The target was a bacterial four helix bundle protein: MLEVVEDRKALSFEDLEVWQKSFAASIVVHKQSLLFPKMEQYALADQIRRASKSICANIAEGFVKQRMSRAEFKRFLSMALGSANEMLVWLKYCLELKYIDDDLCQSLASEYSSICKMLNVLHTKA

The starting binder was a nanobody, numbered here sequentially along its chain: EVQLVESGGGLVQAGGSLRLSCVASGISIRYALLAWYRQPPGNERDWVATISSDNLNYADSVKGRFTVSRDNAKNTLYLQMNSLEPEDTATYYCWDYANMIWGQGTLVTVSS

Computed backbone of the complex, before any changes:
């Protein structure tokens, strides 16, 4: 029997595990950032919204380009990885400044650490 | 619309075990950031555990006794509670961080 690989292969960036994890985390980050002090809305809150969404956007763009350029795929994965590492830094500030409850902050940091690992694997394989 | 429905609460003797369920609809729990909270009678809601993807965090008071898991096929989050103590008496809620929604809760009573 011929294996129908297309049913198990990603047909869109939305099928990628790393994208789904990144998107779910980014929504939580967005919602939490809206509760930060008003002055932070143009500072830390803006930074974490941008970084968290950049991960998703770069994964999606890399996915589209992977069939045409391995180098471009790796470049977008590297940018996504950079943004994921940036989130780890911002979450340390959120914890220290008490902008996000400790339990959620630790869970988000664990999520972005996992995303970093997944992006490294994809980058190495590309 | 997103809904969370808890079940499995009841009366149990100290030292006993109980398994709570939280069935989600309107979202996939696979990559959701979800939590268990509990509200002891006459007290504020306390954090119990948070689950994301494969990452789990527990409150110190329940570590080693409580285990969170998910069944993606049933879209259900579980809380396995072992070595129950009277201090675990509370209404237990599941929480979805992204949609900011609670379930209706399920009562757990632990008797001496």
């Amino acid at each position: 029997m011929l294996e129908v690989v297309e049913d198990r292969k990603a047909l869109s960036f939305e099928d990628l595990e790393v994208w789904q994890k990144s998107f779910a985390a980014s929504i939580v980050v967005h919602k939490q950032s809206l509760l930060f002090p008003k002055m932070e809305q143009y500072a830390l809150a803006d930074q974490i919204r941008r970084a968290s969404k950049s991960i998703c956007a770069n994964i999606a763009e890399g996915f589209v380009k992977q069939r045409m350029s391995r180098a471009e795929f790796k470049r977008f994965l590297s940018m996504a990885l950079g943004s994921a590492n940036e989130m780890l830094v911002w979450l340390k500030y959120c914890l220290e400044l008490k902008y996000i409850d400790d339990d959620l902050c630790q869970s988000l940091a664990s999520e972005y650490s996992s995303i970093c690992k997944m992006l490294n694997v994809l980058h190495t394989k590309a | 619309e997103v809904q969370l429905v808890e079940s499995g609460g009841g009366l149990v003797q100290a030292g006993g075990s109980l398994r709570l369920s939280c069935v989600a609809s309107g979202i996939s729990i696979r990559y959701a950031l979800l939590a268990w909270y509990r509200q002891p009678p006459g007290n504020e809601r306390d954090w119990v555990a948070t689950i994301s993807s494969d990452n789990l965090n527990y409150a110190d008071s329940v570590k080693g006794r409580f285990t969170v898991s998910r069944d993606n096929a049933k879209n259900t989050l579980y809380l396995q509670m072992n070595s129950l103590e009277p201090e675990d008496t509370a209404t237990y809620y599941c929480w979805d961080y992204a949609n900011m929604i609670w379930g209706q809760g399920t009562l757990v009573t632990v008797s001496s």

All structures and effects on binding described here were computed, not measured.

Predicted affinity for the mutant with arginine in place of the binder's Thr50 went down relative to the parent sequence, meaning the best design so far. Thr50, in CDR2, had only grazed the target's Asp103 and Ser107. With arginine there, the binder could not be placed reliably on the target, so no new contacts were available to explain the result. The long, charged side chain may have been hard to accommodate, despite the acidic residue nearby.

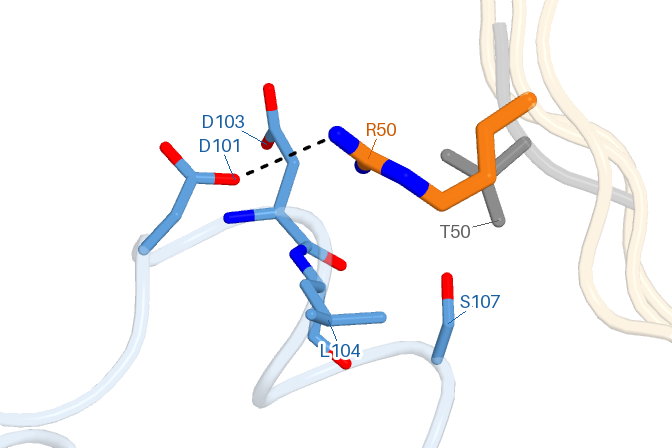
Arginine (orange) in place of the binder's Thr50 (gray), with the target's Asp101, Asp103, Leu104 and Ser107 in blue. In every panel, a dashed line is a polar contact in that particular model; only those that persist from model to model count as bonds in the text.

Following the introduction of leucine in place of Ser52 in CDR2, the target was predicted to be bound about as well as by the parent sequence. Serine had hydrogen bonded to the target's Glu111, whereas leucine lay against Leu108 and Glu111 without that bond. Other contacts shifted too: the binder's Tyr37 gained a hydrogen bond to Asp103, while its Ser53 lost a backbone hydrogen bond to Glu111. Gains and losses apparently cancelled, and serine stayed.

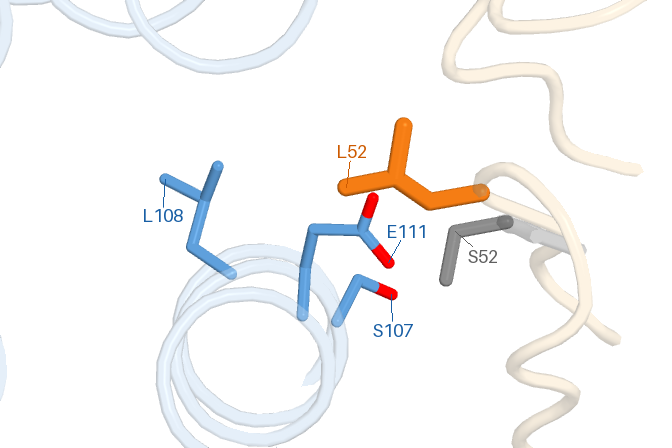
Leucine in place of Ser52, with the target's Ser107, Leu108 and Glu111.

A change was made further along CDR2: valine in place of Asn55. The predicted outcome for binding was a decline. Asn55 had rested against the target's Ser110, and the mutant gave no dependable model of the complex. A branched, nonpolar side chain might have suited this polar spot or the shape of the loop less well, but that remained a guess. Asparagine was retained.

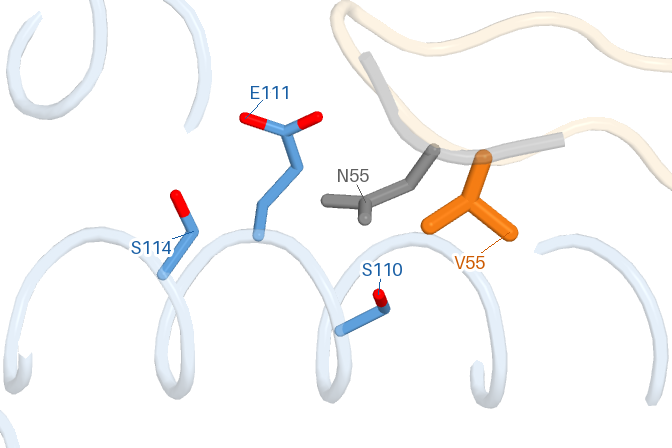
Valine in place of Asn55, with the target's Ser110, Glu111 and Ser114.

With serine in place of Thr50 and arginine in place of Ser52, the complex was predicted to form far less readily. In the parent sequence, these CDR2 residues had made light contact with the target's Asp103 and Ser107 and a hydrogen bond to Glu111, respectively. Arginine could in principle pair with a glutamate, but the mutant's position on the target was too uncertain to show this. Neither change could be blamed alone, and both were dropped.

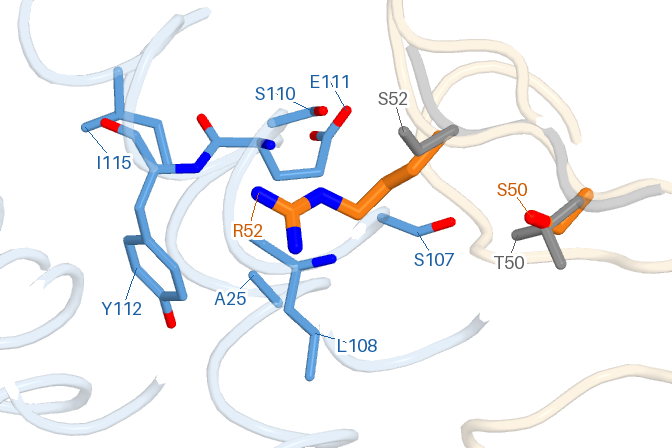
Serine in place of Thr50 and arginine in place of Ser52, laid onto the parent sequence's pose, with target residues including Ser107, Leu108 and Glu111.

Computed affinity for the mutant with tyrosine in place of Ser52 fell. The ring lay against the target's Ser107, Leu108 and Glu111, but serine's hydrogen bond to Glu111 was gone. The binder also lost hydrogen bonds from Ser53 to Glu111 and from Asn57 to Ser107. A side chain this bulky seemed to disturb its polar neighbours more than its packing repaid, and the parent sequence stood.

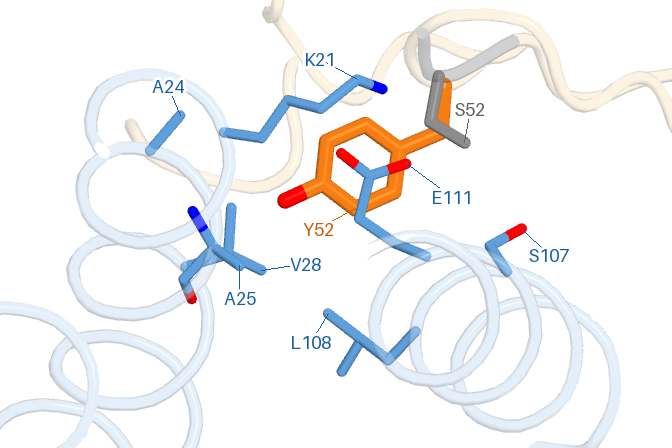
Tyrosine in place of Ser52, with target residues including Ser107, Leu108 and Glu111.

Following a pair of changes, phenylalanine in place of Leu33 in CDR1 and arginine in place of Asn57 in CDR2, the target was predicted to be bound far better than by the parent sequence. Leu33 had touched the target's Val28 and Leu108; phenylalanine kept these and also reached Ala25, Ser107 and Glu111, covering more of both helices. Arg57 exchanged asparagine's hydrogen bond to Ser107 for one to Gln106 and lay along Asp103, Gln106 and Ser107.

The broader packing probably outweighed the loss of some contact between the binder's Ser52 and Ser53 and the target's Glu111, although this mutant could not divide the credit between its changes. Both entered the parent sequence.

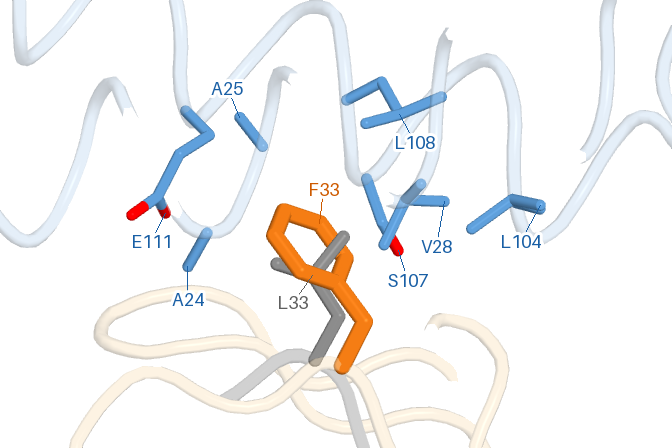
Phenylalanine in place of Leu33, with target residues including Ala25, Val28, Ser107, Leu108 and Glu111.

A change was made to this new parent sequence: threonine in place of Ser52. The computed outcome for binding was an improvement. Threonine, like serine, has a hydroxyl group, and the hydrogen bond to the target's Glu111 persisted. The contacts therefore did not explain the gain, though the extra methyl group may have steadied the side chain. Thr52 was carried forward.

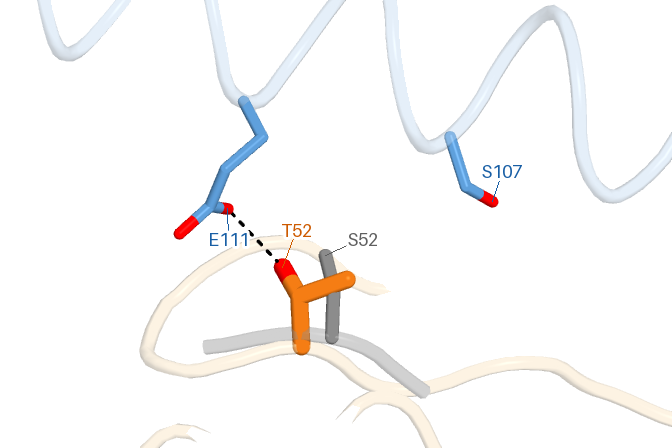
Threonine in place of Ser52, with the target's Ser107 and Glu111.

With leucine in place of Thr50, the complex was expected to form more readily. Where threonine had scarcely reached the target, leucine settled against Leu104 and Ser107, and the binder's Phe33 now met Leu104 as well. The binder's Tyr97 lost its hydrogen bond to Asp103, but closer nonpolar packing around Leu104 plausibly more than compensated. Leu50 joined the parent sequence.

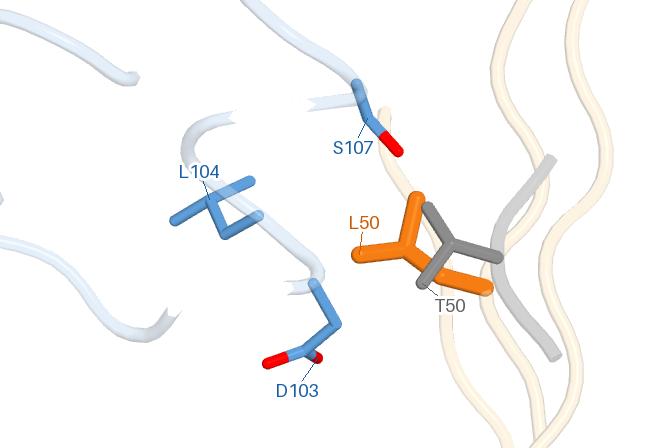
Leucine in place of Thr50, with the target's Asp103, Leu104 and Ser107.

Predicted affinity for the mutant with serine in place of Tyr31, in CDR1, dropped sharply. The tyrosine had lain across the target's Glu17, Gln20 and Lys21, while serine only brushed Gln20, Lys21 and Ala24. Long polar side chains have hydrocarbon stems on which a ring can rest, and serine was presumably too short to cover them. Tyrosine was kept.

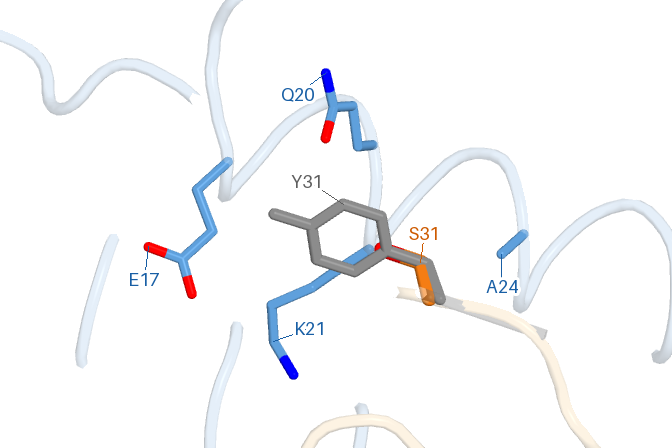
Serine in place of Tyr31, with the target's Glu17, Gln20, Lys21 and Ala24.

Following a return to leucine in place of Phe33, the target was predicted to be bound worse than by the parent sequence. Leucine touched the target's Ala24, Val28 and Leu108 but missed Ala25, Leu104 and Glu111, which the ring had reached. A new hydrogen bond from the binder's Asn55 to Glu111 did not make up the difference. Because only position 33 changed, this mutant showed that phenylalanine contributed in its own right, and it stayed.

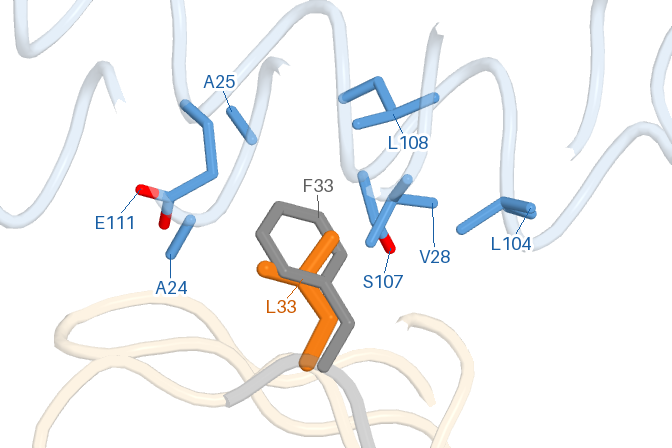
Leucine in place of Phe33, with target residues including Ala24, Ala25, Val28, Leu104 and Leu108.

A change was made in CDR3: aspartate in place of Ala98. The modelled outcome for binding was a decline. The backbone hydrogen bond to the target's Lys31 survived, but alanine's contact with Ile27 disappeared, and aspartate formed no salt bridge with the lysine. Elsewhere, the binder's Phe33 lost touch with Leu104, while its Asn55 gained a hydrogen bond to Glu111. A methyl group likely suited the nonpolar Ile27 better than a charge did, and alanine remained.

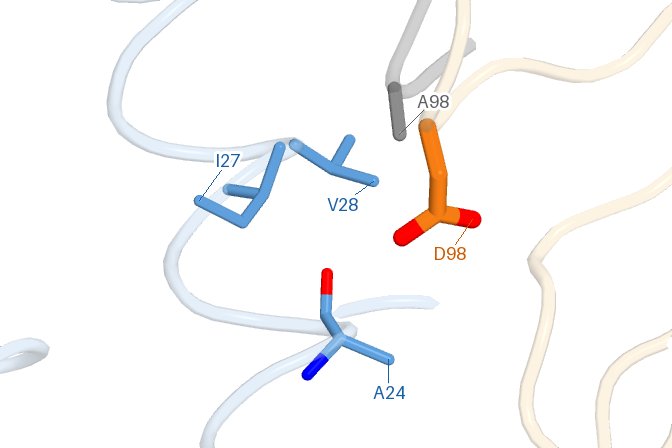
Aspartate in place of Ala98, with the target's Ala24, Ile27 and Val28.

With lysine in place of Asp54 in CDR2, the complex was predicted to form much less readily. In the parent sequence, Asp54 made a salt bridge with the target's Lys21 and a hydrogen bond to Ser114, although it also sat near the similarly charged Glu111. Lysine found no lasting partner on the target. Reversing the charge removed those bonds and may have added repulsion from Lys21. The change was discarded.

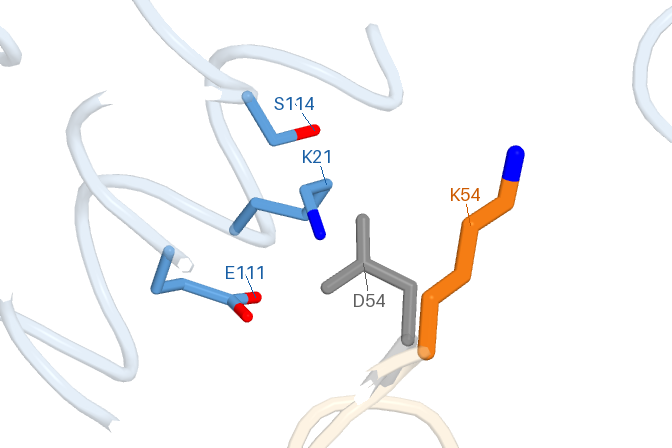
Lysine in place of Asp54, with the target's Lys21, Glu111 and Ser114.

Expected affinity for the mutant with isoleucine in place of Asp54 went down. Isoleucine leaned on the target's Ser110 and Glu111 but could supply neither the salt bridge nor the hydrogen bond. The binder's framework residue Trp47 also lost its hydrogen bond to Asp103, and its Leu50 lost contact with Ser107. The penalty was milder than with lysine, and together these mutants suggested that aspartate's polar bonds were worth its closeness to Glu111. Asp54 was retained.

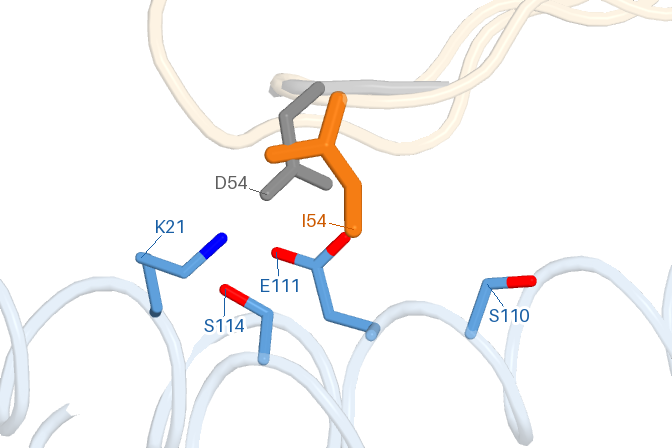
Isoleucine in place of Asp54, with the target's Lys21, Ser110, Glu111 and Ser114.

Following the introduction of proline in place of Ser53 in CDR2, the target was predicted to be bound about as well as by the parent sequence. Serine's hydrogen bonds to the target's Lys21 and Glu111 gave way to simple packing against Glu111. Among other shifts, the binder's Thr52 gained packing on that glutamate and its Asp54 gained a backbone hydrogen bond to it, which may have offset the loss. With no clear advantage, proline was not adopted.

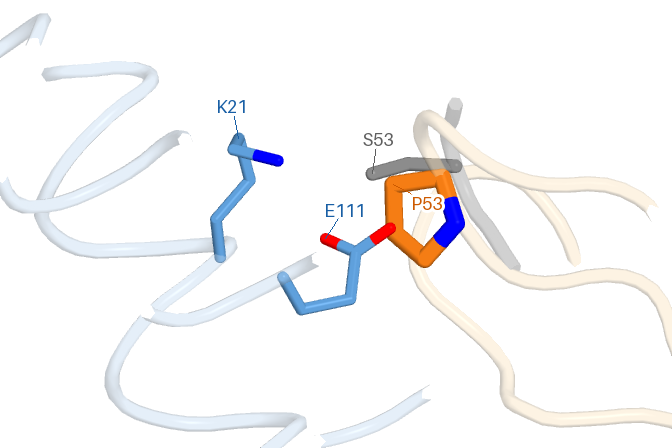
Proline in place of Ser53, with the target's Lys21 and Glu111.

A change was made to the binder's CDR3: lysine in place of Tyr97. The predicted outcome for binding was a steep decline. Tyr97 had bridged the target's Val28 and Leu104, and no trustworthy arrangement of the complex emerged for the mutant. A flexible, charged side chain was probably a poor substitute for a ring on this nonpolar patch. The parent sequence kept its tyrosine.

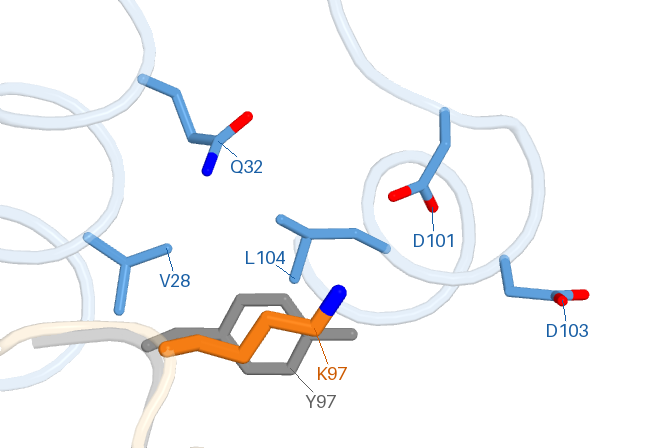
Lysine in place of Tyr97, with target residues including Val28, Asp103 and Leu104.

With phenylalanine in place of Tyr31, the complex was expected to form about as readily as before. Phenylalanine covered the target's Glu17, Gln20 and Lys21 just as tyrosine had. Set beside the serine mutant at this position, the result implied that the ring mattered and its hydroxyl group was dispensable. Tyr31 was left in place.

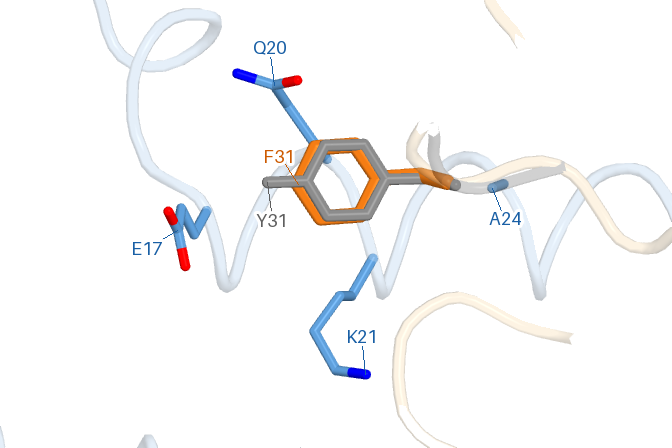
Phenylalanine in place of Tyr31, with the target's Glu17, Gln20, Lys21 and Ala24.

The best design carried Phe33, Leu50, Thr52 and Arg57. Its interface was modelled with confidence, and it was predicted to bind far better than the starting nanobody. Its sequence was: EVQLVESGGGLVQAGGSLRLSCVASGISIRYAFLAWYRQPPGNERDWVALITSDNLRYADSVKGRFTVSRDNAKNTLYLQMNSLEPEDTATYYCWDYANMIWGQGTLVTVSS

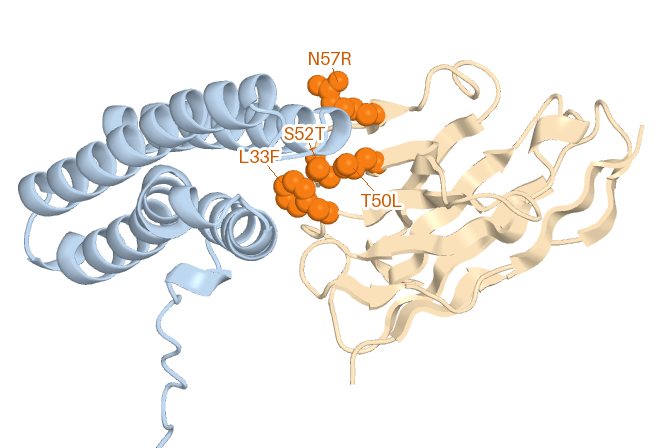
The whole final complex, with the target in pale blue, the binder in pale orange and the side chains that differ from the start as orange spheres.

Overall, the predictions favored a binder that covered the target's nonpolar patch of Val28, Leu104 and Leu108, using aromatic rings at binder positions 33 and 97 and leucine at 50. They also favored a ring at 31, either tyrosine or phenylalanine, over the target's Glu17, Gln20 and Lys21, and alanine rather than aspartate at 98, beside Ile27.

Around that patch, they favored well-matched polar groups in CDR2: threonine at 52 to hydrogen bond with the target's Glu111, aspartate at 54 to engage Lys21 and Ser114, and asparagine rather than valine at 55. Arginine at 57 reached Gln106 but was never tested alone, and position 53 tolerated proline as well as serine. The changes to avoid were shrinking the rings at 31 or 33, putting tyrosine at 52, giving up the negative charge at 54, and bringing charged side chains to 50, 97 or 98, where the target offered nonpolar surface to pack against.